Scientist: A single proline, set among arginines, marks one edge of a largely helical site on our target, a diguanylate cyclase from Rhodospirillales.

The target sequence is: MRSTVVQYNEIRRPARLRRRIADNAWRLDKAGRKLVEDLLEATAEAERRIAEQRARIRYLEDLSITDELTGLLNRRGFHVELDRALARAQRQGETGVLLLCDLNNFKPINDTFGHPAGDAVLCAVAGLLCRRTRRSDYVARLGGDEFAVLMTDTAPTRAGSRAARLQAQLNQLRIEWEDARIPVSAGFGLEAYDGRSRPDSLMIAADQALYRGKQPRLVEGR

The starting design, an 85-residue minibinder, is: SKKEDKKSLLKLAGELIDDLQELFEEILEEFEEIIEKIDNPEEREKMEEYIMKLEKKYDKLISKLKKRYRKYRKEFDDEDDDDDD

Predicted structure:
């Protein structure tokens, strides 16, 4: 029971200490009772302010883990969820896949249609990724035109099929912008994880896979 | 004894002040960690100013409480010496 443990911690030392002091303040002289009264009042006010500040901190934490344009996780928020998923993999043998994605044609879109069009494209991509992933999956915009999907608790072969489908769907995406239809082209890099995977190595491997998929092929050898 | 009860109570009051100081330090540390994650420079600076003001308020409150506690504790100890005589 997580809530039971939290309640126990919340009634810890300051609240119990205040009650003990209040119950026994009558034992002091007038000057001592005044000191205790002022201390108890200051303490109660400080505890109310602390609760208010902790709520504000949680709000600021939410702002620090999301991308304001798309509403997806940002890079920091994605790494938090990646660490949690790898911990589950280590503890319970969960497997999954990290998918990195970038838009092949994003700069030309901005150059041709302006930055508001580029923003519309990013939002459309974010929407598609969210609609085509599970609630247990995590979707992020890492910066610029780069996206990430963490497919948790999924066998590598099944995740590969889902990734191929996502790529096909992204490459079919067309954004209506004024009198034009803007096509989307995306590249993908995929790396499976298990209980031995580490966050930094996994990100590097997925990024290398993304980069290799985008390199021109050598003419000889094919 | 009544004397030991009063001493024990004053010790608890001192511990409460220390506990509050530790909690204030935790909150400020958490705030500073989160501020480093804010991308907007203008909002980041605004929050840094807020944290600095909050820190000054916490320090002032703790300093005041500790000063009054030490003064009262000293007066209490001096009365104990006179009573023993």
């Amino acid at each position: 029971m997580r809530s039971t443990v939290v309640q126990y911690n919340e009634i810890r030392r300051p609240a119990r200490l205040r009650r003990r002091i209040a119950d026994n303040a009558w034992r002091l002289d007038k000057a001592g009772r005044k000191l205790v009264e002022d201390l108890l009042e200051a303490t109660a006010e400080a505890e109310r302010r602390i609760a208010e500040q902790r709520a504000r901190i949680r709000y600021l934490e939410d702002l620090s883990i999301t991308d304001e344009l798309t509403g997806l996780l940002n890079r920091r928020g994605f790494h938090v969820e990646l660490d949690r998923a790898l911990a589950r993999a280590q503890r319970q043998g969960e497997t999954g896949v990290l998918l990195l994605c970038d838009l092949n044609n994003f700069k030309p879109i901005n150059d041709t249609f302006g930055h508001p069009a580029g923003d519309a494209v990013l939002c459309a991509v974010a929407g598609l990724l969210c609609r085509r992933t599970r609630r247990s999956d995590y979707v992020a915009r890492l910066g610029g035109d780069e996206f990430a999907v963490l497919m948790t608790d999924t066998a590598p072969t099944r995740a590969g099929s889902r990734a191929a489908r996502l790529q096909a769907q992204l490459n079919q995406l067309r954004i209506e912008w004024e009198d034009a239809r803007i096509p989307v082209s995306a590249g993908f890099g995929l790396e499976a994880y298990d209980g031995r995977s580490r966050p930094d190595s996994l990100m590097i491997a997925a990024d290398q896979a993304l980069y290799r998929g985008k390199q021109p092929r050598l003419v000889e050898g094919r | 004894s009544k004397k030991e009860d009063k001493k024990s109570l004053l010790k608890l009051a001192g511990e409460l002040i220390d506990d509050l100081q530790e909690l204030f330090e935790e909150i400020l540390e958490e705030f500073e960690e989160i501020i480093e994650k804010i991308d907007n420079p203008e909002e980041r600076e605004k929050m840094e100013e807020y944290i600095m003001k909050l820190e000054k308020k916490y320090d002032k409150l703790i300093s005041k409480l500790k000063k009054r506690y030490r003064k009262y504790r000293k007066e209490f100890d001096d009365e104990d010496d006179d009573d023993d005589d």

Colleague: The binder lays two helices against that site. Every structure and every verdict on binding here comes from computation, with no measurement behind it.

Scientist: The first trial is Glu26→Asp/Phe31→Glu, in the binder's first helix. Glu26 grazes the target's Arg12 and Arg54, while Phe31 rests on its Arg56, Ile57 and Leu60. What happens?

Colleague: Predicted binding is about the same, so the starting design remains the reference, our best so far. Asp26 sits near the target's like-charged Glu10, while Glu31 hydrogen-bonds to target Gln53 and forms a salt bridge with Arg56. Polar gains may offset lost hydrophobic packing.

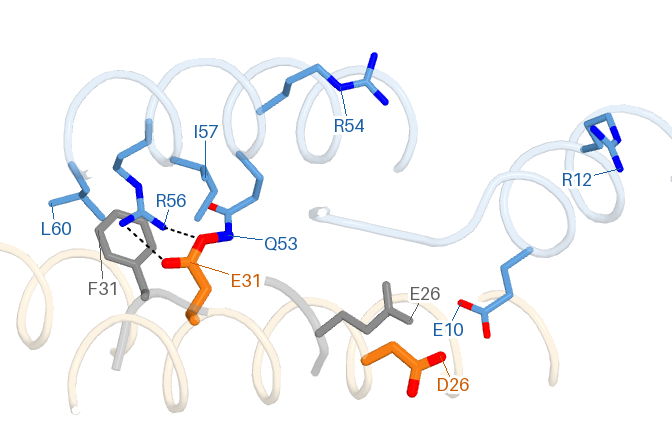
Glu26→Asp/Phe31→Glu, with old side chains gray, new ones orange, and target residues including Glu10, Gln53 and Arg56 blue. These views use one predicted model apiece and draw its polar contacts as dashes; a bond that most other predictions lack is treated as absent in the text.

Scientist: What about Lys11→Asp, in the same helix? That lysine has no lasting contact with the target.

Colleague: The calculation favors it, and it becomes the reference. Asp11 makes no lasting contact either, and binder Leu20 and Ile34 lose some packing, so the contacts don't explain the gain.

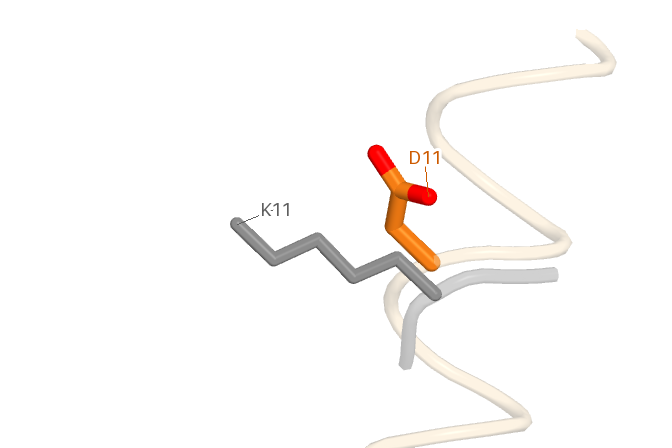
Lys11→Asp, with no target residue near enough to draw.

Scientist: Consider Leu16→Phe/Glu30→Gln. Leu16 nestles among the target's Pro14, Leu17, Arg18, Ile21, Leu39 and Thr43. Glu30 forms a salt bridge with target Arg54 and touches Ile57.

Colleague: The pair is predicted to weaken binding greatly and is dropped. No reliable bound arrangement emerges, so there are no new contacts to read, and this trial alone cannot apportion blame.

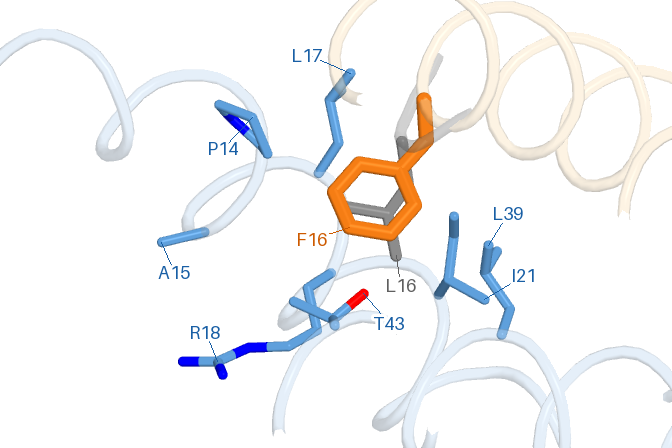
Leu16→Phe, with target residues including Pro14, Ile21, Leu39 and Thr43.

Scientist: And Glu30→Gln alone, changing the partner of target Arg54 and Ile57?

Colleague: It is disfavored by the calculation, so Glu30 stays. Gln30 only brushes target Val6 and Ile57, and binder Glu26 ends up near the target's like-charged Glu10. Glutamine has a similar size but no charge, making the lost salt bridge a likely cost.

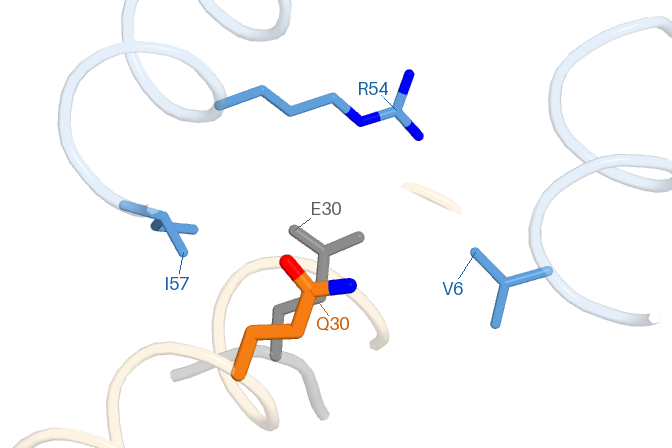
Glu30→Gln, with target Val6, Arg54 and Ile57.

Scientist: Next is Asp19→Glu/Leu20→Ile, midway along the first helix. In the reference, Asp19 skims target Arg13, Pro14 and Leu17, and Leu20 lies against target Ala46.

Colleague: This is predicted to strengthen binding, and both edits join Asp11 in the reference. Glu19 packs against target Arg13 and forms a salt bridge with it, while Ile20 meets target Pro14 and Thr43. Binder Leu10 and Ile34 also pick up target Leu28 and Ile57, respectively. Glutamate's longer reach and isoleucine's branching near the backbone may both help, but neither is isolated.

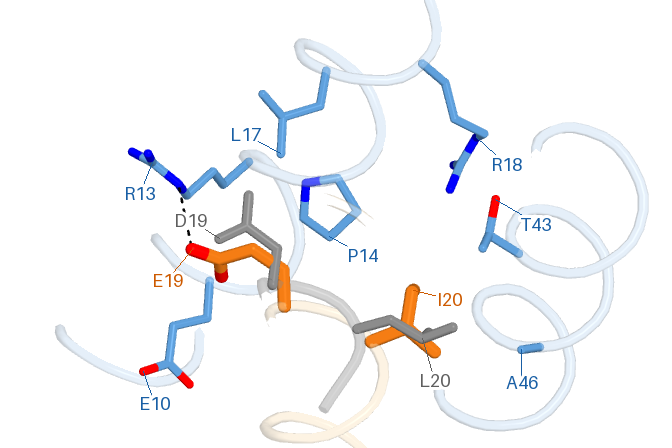
Asp19→Glu/Leu20→Ile, with target residues including Arg13, Pro14, Thr43 and Ala46.

Scientist: How does Leu16→Phe/Arg68→Ser fare? Leu16 fills the target pocket between Pro14 and Leu39. Arg68, on the binder's second helix, touches target Leu35 and forms a salt bridge with Asp38.

Colleague: The calculation strongly disfavors it. Phe16 keeps most of its pocket neighbors but loses target Leu39, and Ser68 hardly reaches Leu35 and cannot replace the salt bridge. Binder Glu26 and Ile27 also lose target Arg54. Either edit could contribute, and neither is kept.

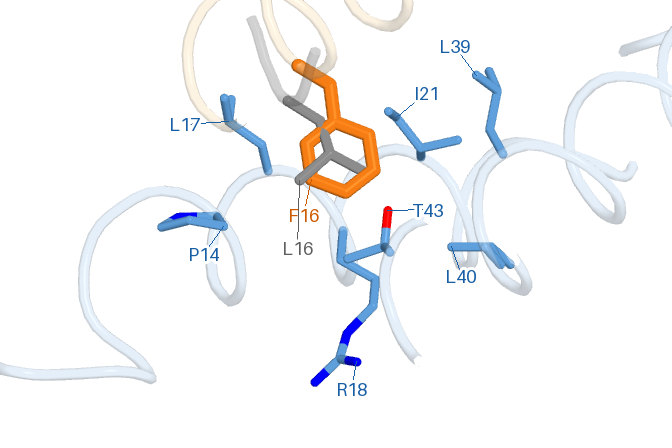
Leu16→Phe, with target residues including Pro14, Leu17, Leu39 and Leu40.

Scientist: Take Glu26→Met/Tyr50→Lys. Glu26 now has a salt bridge to target Arg54. Tyr50, on the second helix, lies against target Gln53 and Arg56 and hydrogen-bonds to the glutamine.

Colleague: Together they are predicted to weaken binding, so the reference stands. Met26 only grazes target Glu10 and Arg54, and Lys50 finds no stable partner. Losing the charge pair, the tyrosine's contacts, or both could account for it.

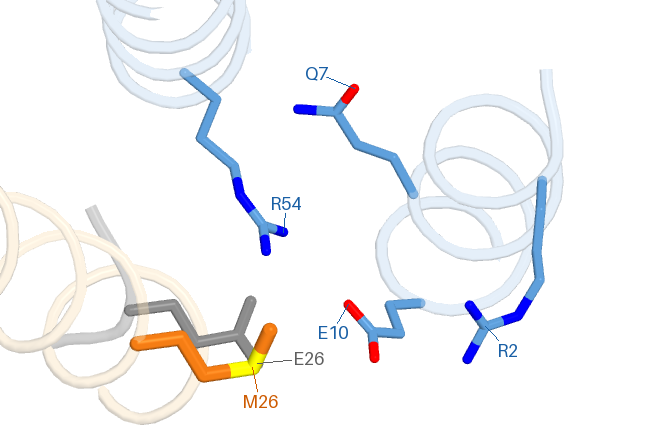
Glu26→Met, with target Arg2, Gln7, Glu10 and Arg54.

Scientist: What of Lys2→Gln, at the binder's amino end, where the lysine has no regular target partner?

Colleague: The calculation is essentially indifferent, and the edit is left out. Gln2 has no partner either, though binder Asp5 gains packing against target Arg27.

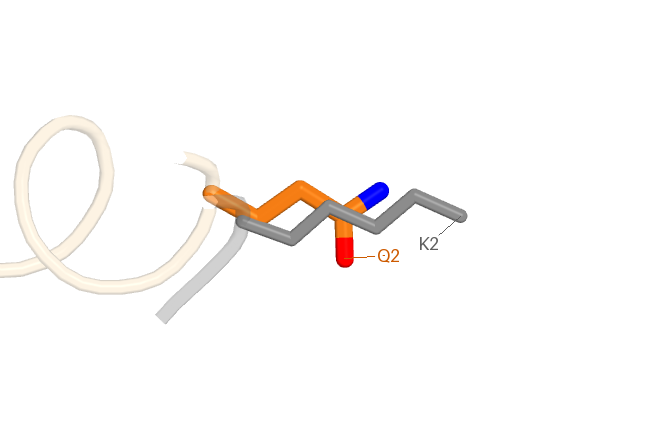
Lys2→Gln, with no target residue within drawing range.

Scientist: And Leu16→Phe by itself, in the pocket lined by target Pro14, Ile21, Leu39 and their neighbors?

Colleague: It is predicted to weaken binding sharply, and the binder cannot be placed with confidence. This edit is therefore enough for a large predicted loss. Both side chains are hydrophobic, so the ring is probably too bulky or rigid for the space. Leu16 stays.

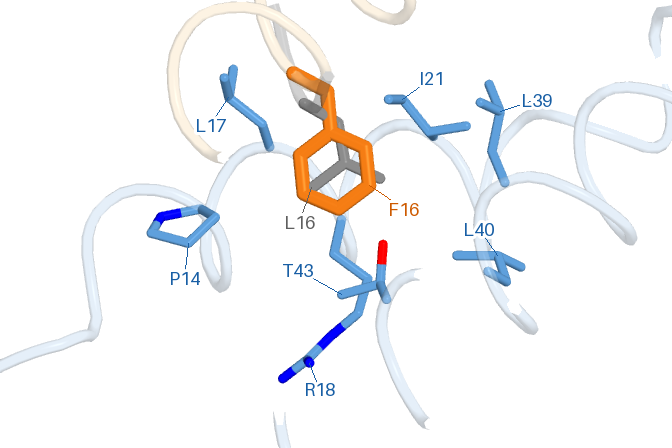
Leu16→Phe, with target residues including Arg18, Ile21, Leu39 and Thr43.

Scientist: Lys6→Tyr changes a first-helix residue that leans on target Arg27 and Leu28, where a helix gives way to a loop. What follows?

Colleague: It is heavily disfavored by the calculation and discarded. Tyr6 keeps Leu28 but not Arg27. Some packing appears elsewhere, but binder Leu10 loses target Leu28, and binder Leu16 and Ile17 lose target Leu39. The ring may shift how the whole helix sits.

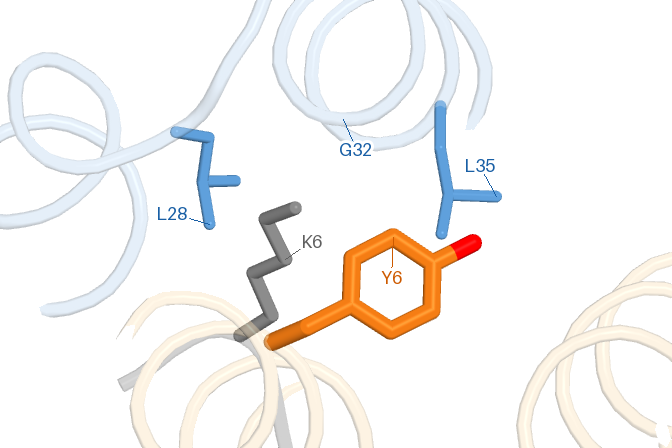
Lys6→Tyr, with the old binder overlaid on the new pose beside target Leu28, Gly32 and Leu35.

Scientist: How about Glu4→Asp? Glu4, early in the first helix, holds no steady contact.

Colleague: Predicted binding hardly moves, and the reference is unchanged. Asp4 stays free of the target too, and binder Leu10 loses target Leu28, suggesting that contact matters little.

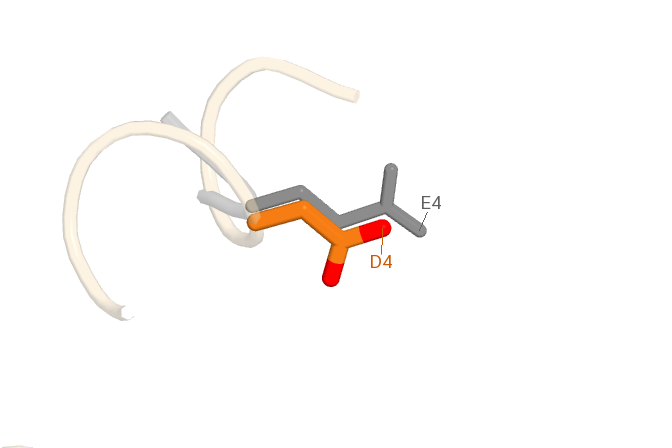
Glu4→Asp, with no target residue close enough to show.

Scientist: Now Phe31→Tyr. In the reference, that ring sits against target Gln53, Arg56 and Ile57.

Colleague: The edit is predicted to strengthen binding and enters the reference. Tyr31 packs against Gln53 and Ile57 and hydrogen-bonds to Gln53, though it leaves Arg56 and binder Glu30 nears the target's like-charged Glu61. Glutamate at this position also bonds to Gln53, in a paired edit with no net gain, so the advantage may lie in combining that bond with a ring.

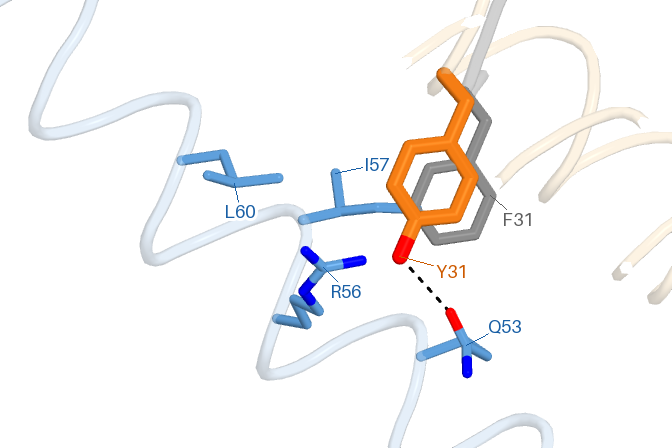
Phe31→Tyr, with target Gln53, Arg56, Ile57 and Leu60.

Scientist: Phe76→Tyr makes the same swap late in the second helix, where Phe76 has no persistent target contact. How does it do?

Colleague: The calculation disfavors it, so Phe76 remains. Tyr76 doesn't engage the target either, and binder Asp5 gains packing against target Arg27. The contacts offer no explanation.

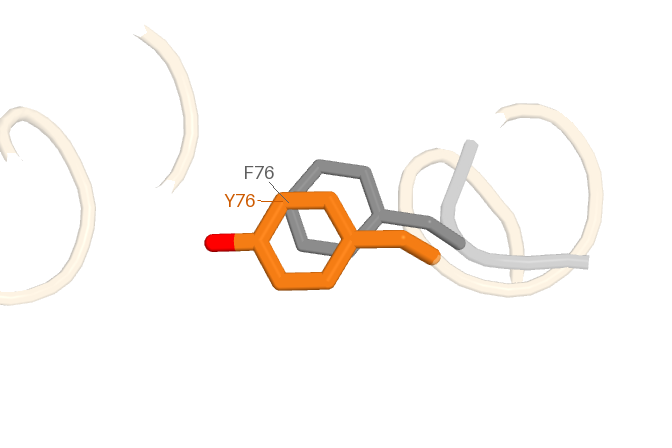
Phe76→Tyr, with no target residue near enough to appear.

Scientist: What about Leu16→Phe/Ile27→Val? Leu16 occupies its pocket beside target Leu39, and Ile27, farther along the binder's helix, meets target Ile50, Gln53, Arg54 and Ile57.

Colleague: Much weaker binding is predicted, and the reference holds. Phe16 again loses Leu39, while the shorter Val27 only skims Ile50, Gln53 and Ile57. Since Phe16 alone is so costly, valine's share is unknown.

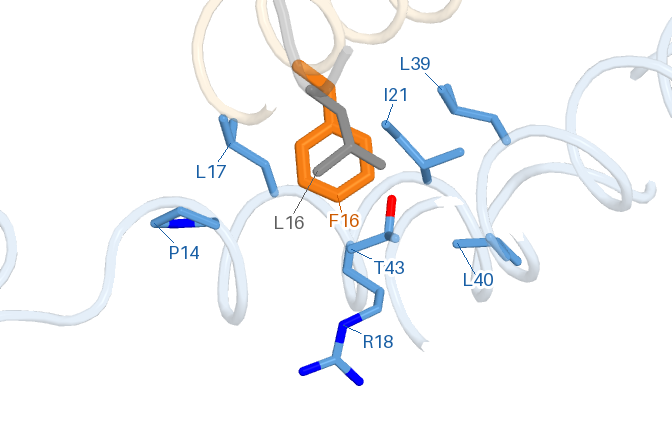
Leu16→Phe, with target residues including Pro14, Ile21, Leu39 and Leu40.

Scientist: Glu4→Asp comes up again, now on the reference carrying Tyr31. Glu4 still has no regular target partner. What does the edit do here?

Colleague: The calculation shows no real preference, and Glu4 stays. Asp4 makes no lasting contact and keeps the same charge, so the target probably sees little difference.

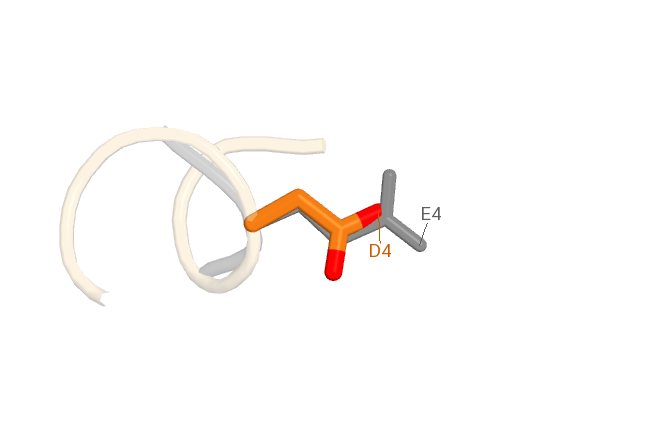
Glu4→Asp, with no target residue close enough to draw.

Scientist: Then Phe24→Leu/Glu26→Leu, in the first helix. Phe24 covers target Ala46 and Ile50, and Glu26 pairs with target Arg54.

Colleague: That combination is strongly disfavored by the calculation and set aside. Leu24 keeps only Ile50, and Leu26 has no lasting contact. Reduced hydrophobic coverage and the missing salt bridge are plausible causes, which this trial cannot separate.

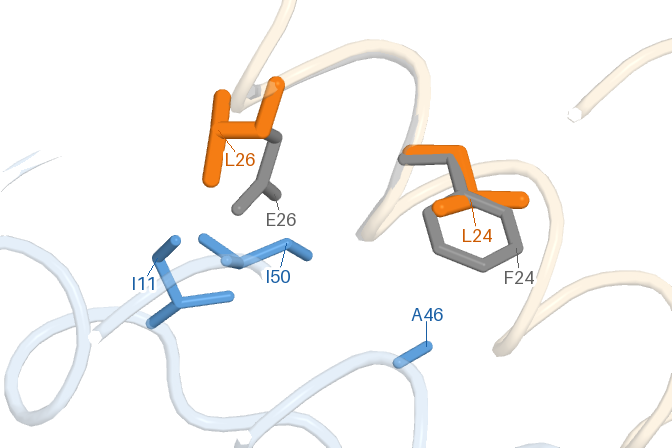
Phe24→Leu/Glu26→Leu, with the old binder overlaid on the new pose beside target Ile11, Ala46 and Ile50.

Scientist: Leu12→Lys changes a first-helix residue resting on target Arg20 and Ile21. What is the result?

Colleague: Predicted binding is about level, so Leu12 is retained. Lys12 touches both of those residues and target Leu17. Its long hydrocarbon stem probably stands in for leucine.

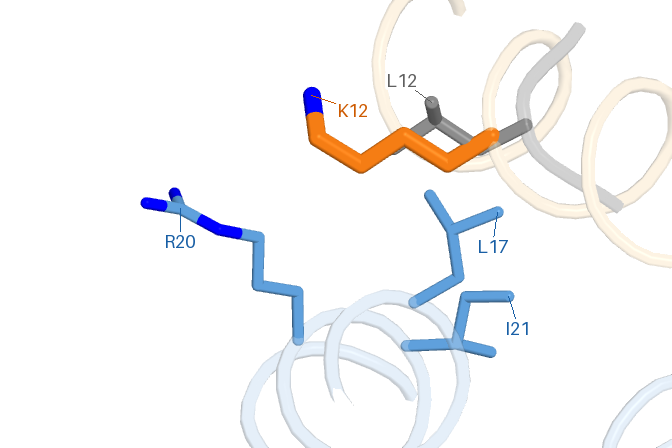
Leu12→Lys, with target Leu17, Arg20 and Ile21.

Scientist: Which design comes out best overall?

Colleague: The one carrying Lys11→Asp/Asp19→Glu/Leu20→Ile/Phe31→Tyr. The calculation favors it greatly over the start and models its interface with confidence.

Its sequence is: SKKEDKKSLLDLAGELIDEIQELFEEILEEYEEIIEKIDNPEEREKMEEYIMKLEKKYDKLISKLKKRYRKYRKEFDDEDDDDDD

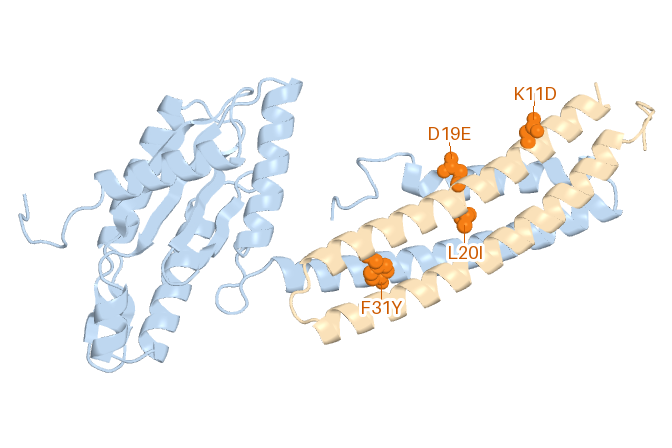
The final complex, with the target pale blue, the binder pale orange and side chains that differ from the start as orange spheres.

Scientist: So what does this target want from a binder?

Colleague: The predictions favor a closely fitted hydrophobic stripe on the binder's first helix: leucine at 16 in the target's Pro14 and Leu39 pocket, with Ile20, Phe24 and Ile27 continuing toward target Ile57, although those three are changed only in paired edits. At 31 they favor tyrosine, offering target Gln53 both a ring and a hydrogen bond.

Alongside the stripe, the favored design presents Glu15 and Glu19 to target Arg13 and Glu26 to target Arg54, and keeps an acid at 30. Its second helix brings Tyr50 to target Gln53 and Arg68 to target Asp38. Binder Asp11 and Phe76 are preferred for reasons the contacts don't reveal, while positions 2, 4 and 12 tolerate the edits tried. The predictions argue against phenylalanine at 16, tyrosine at 6, and swapping salt-bridging side chains for neutral ones.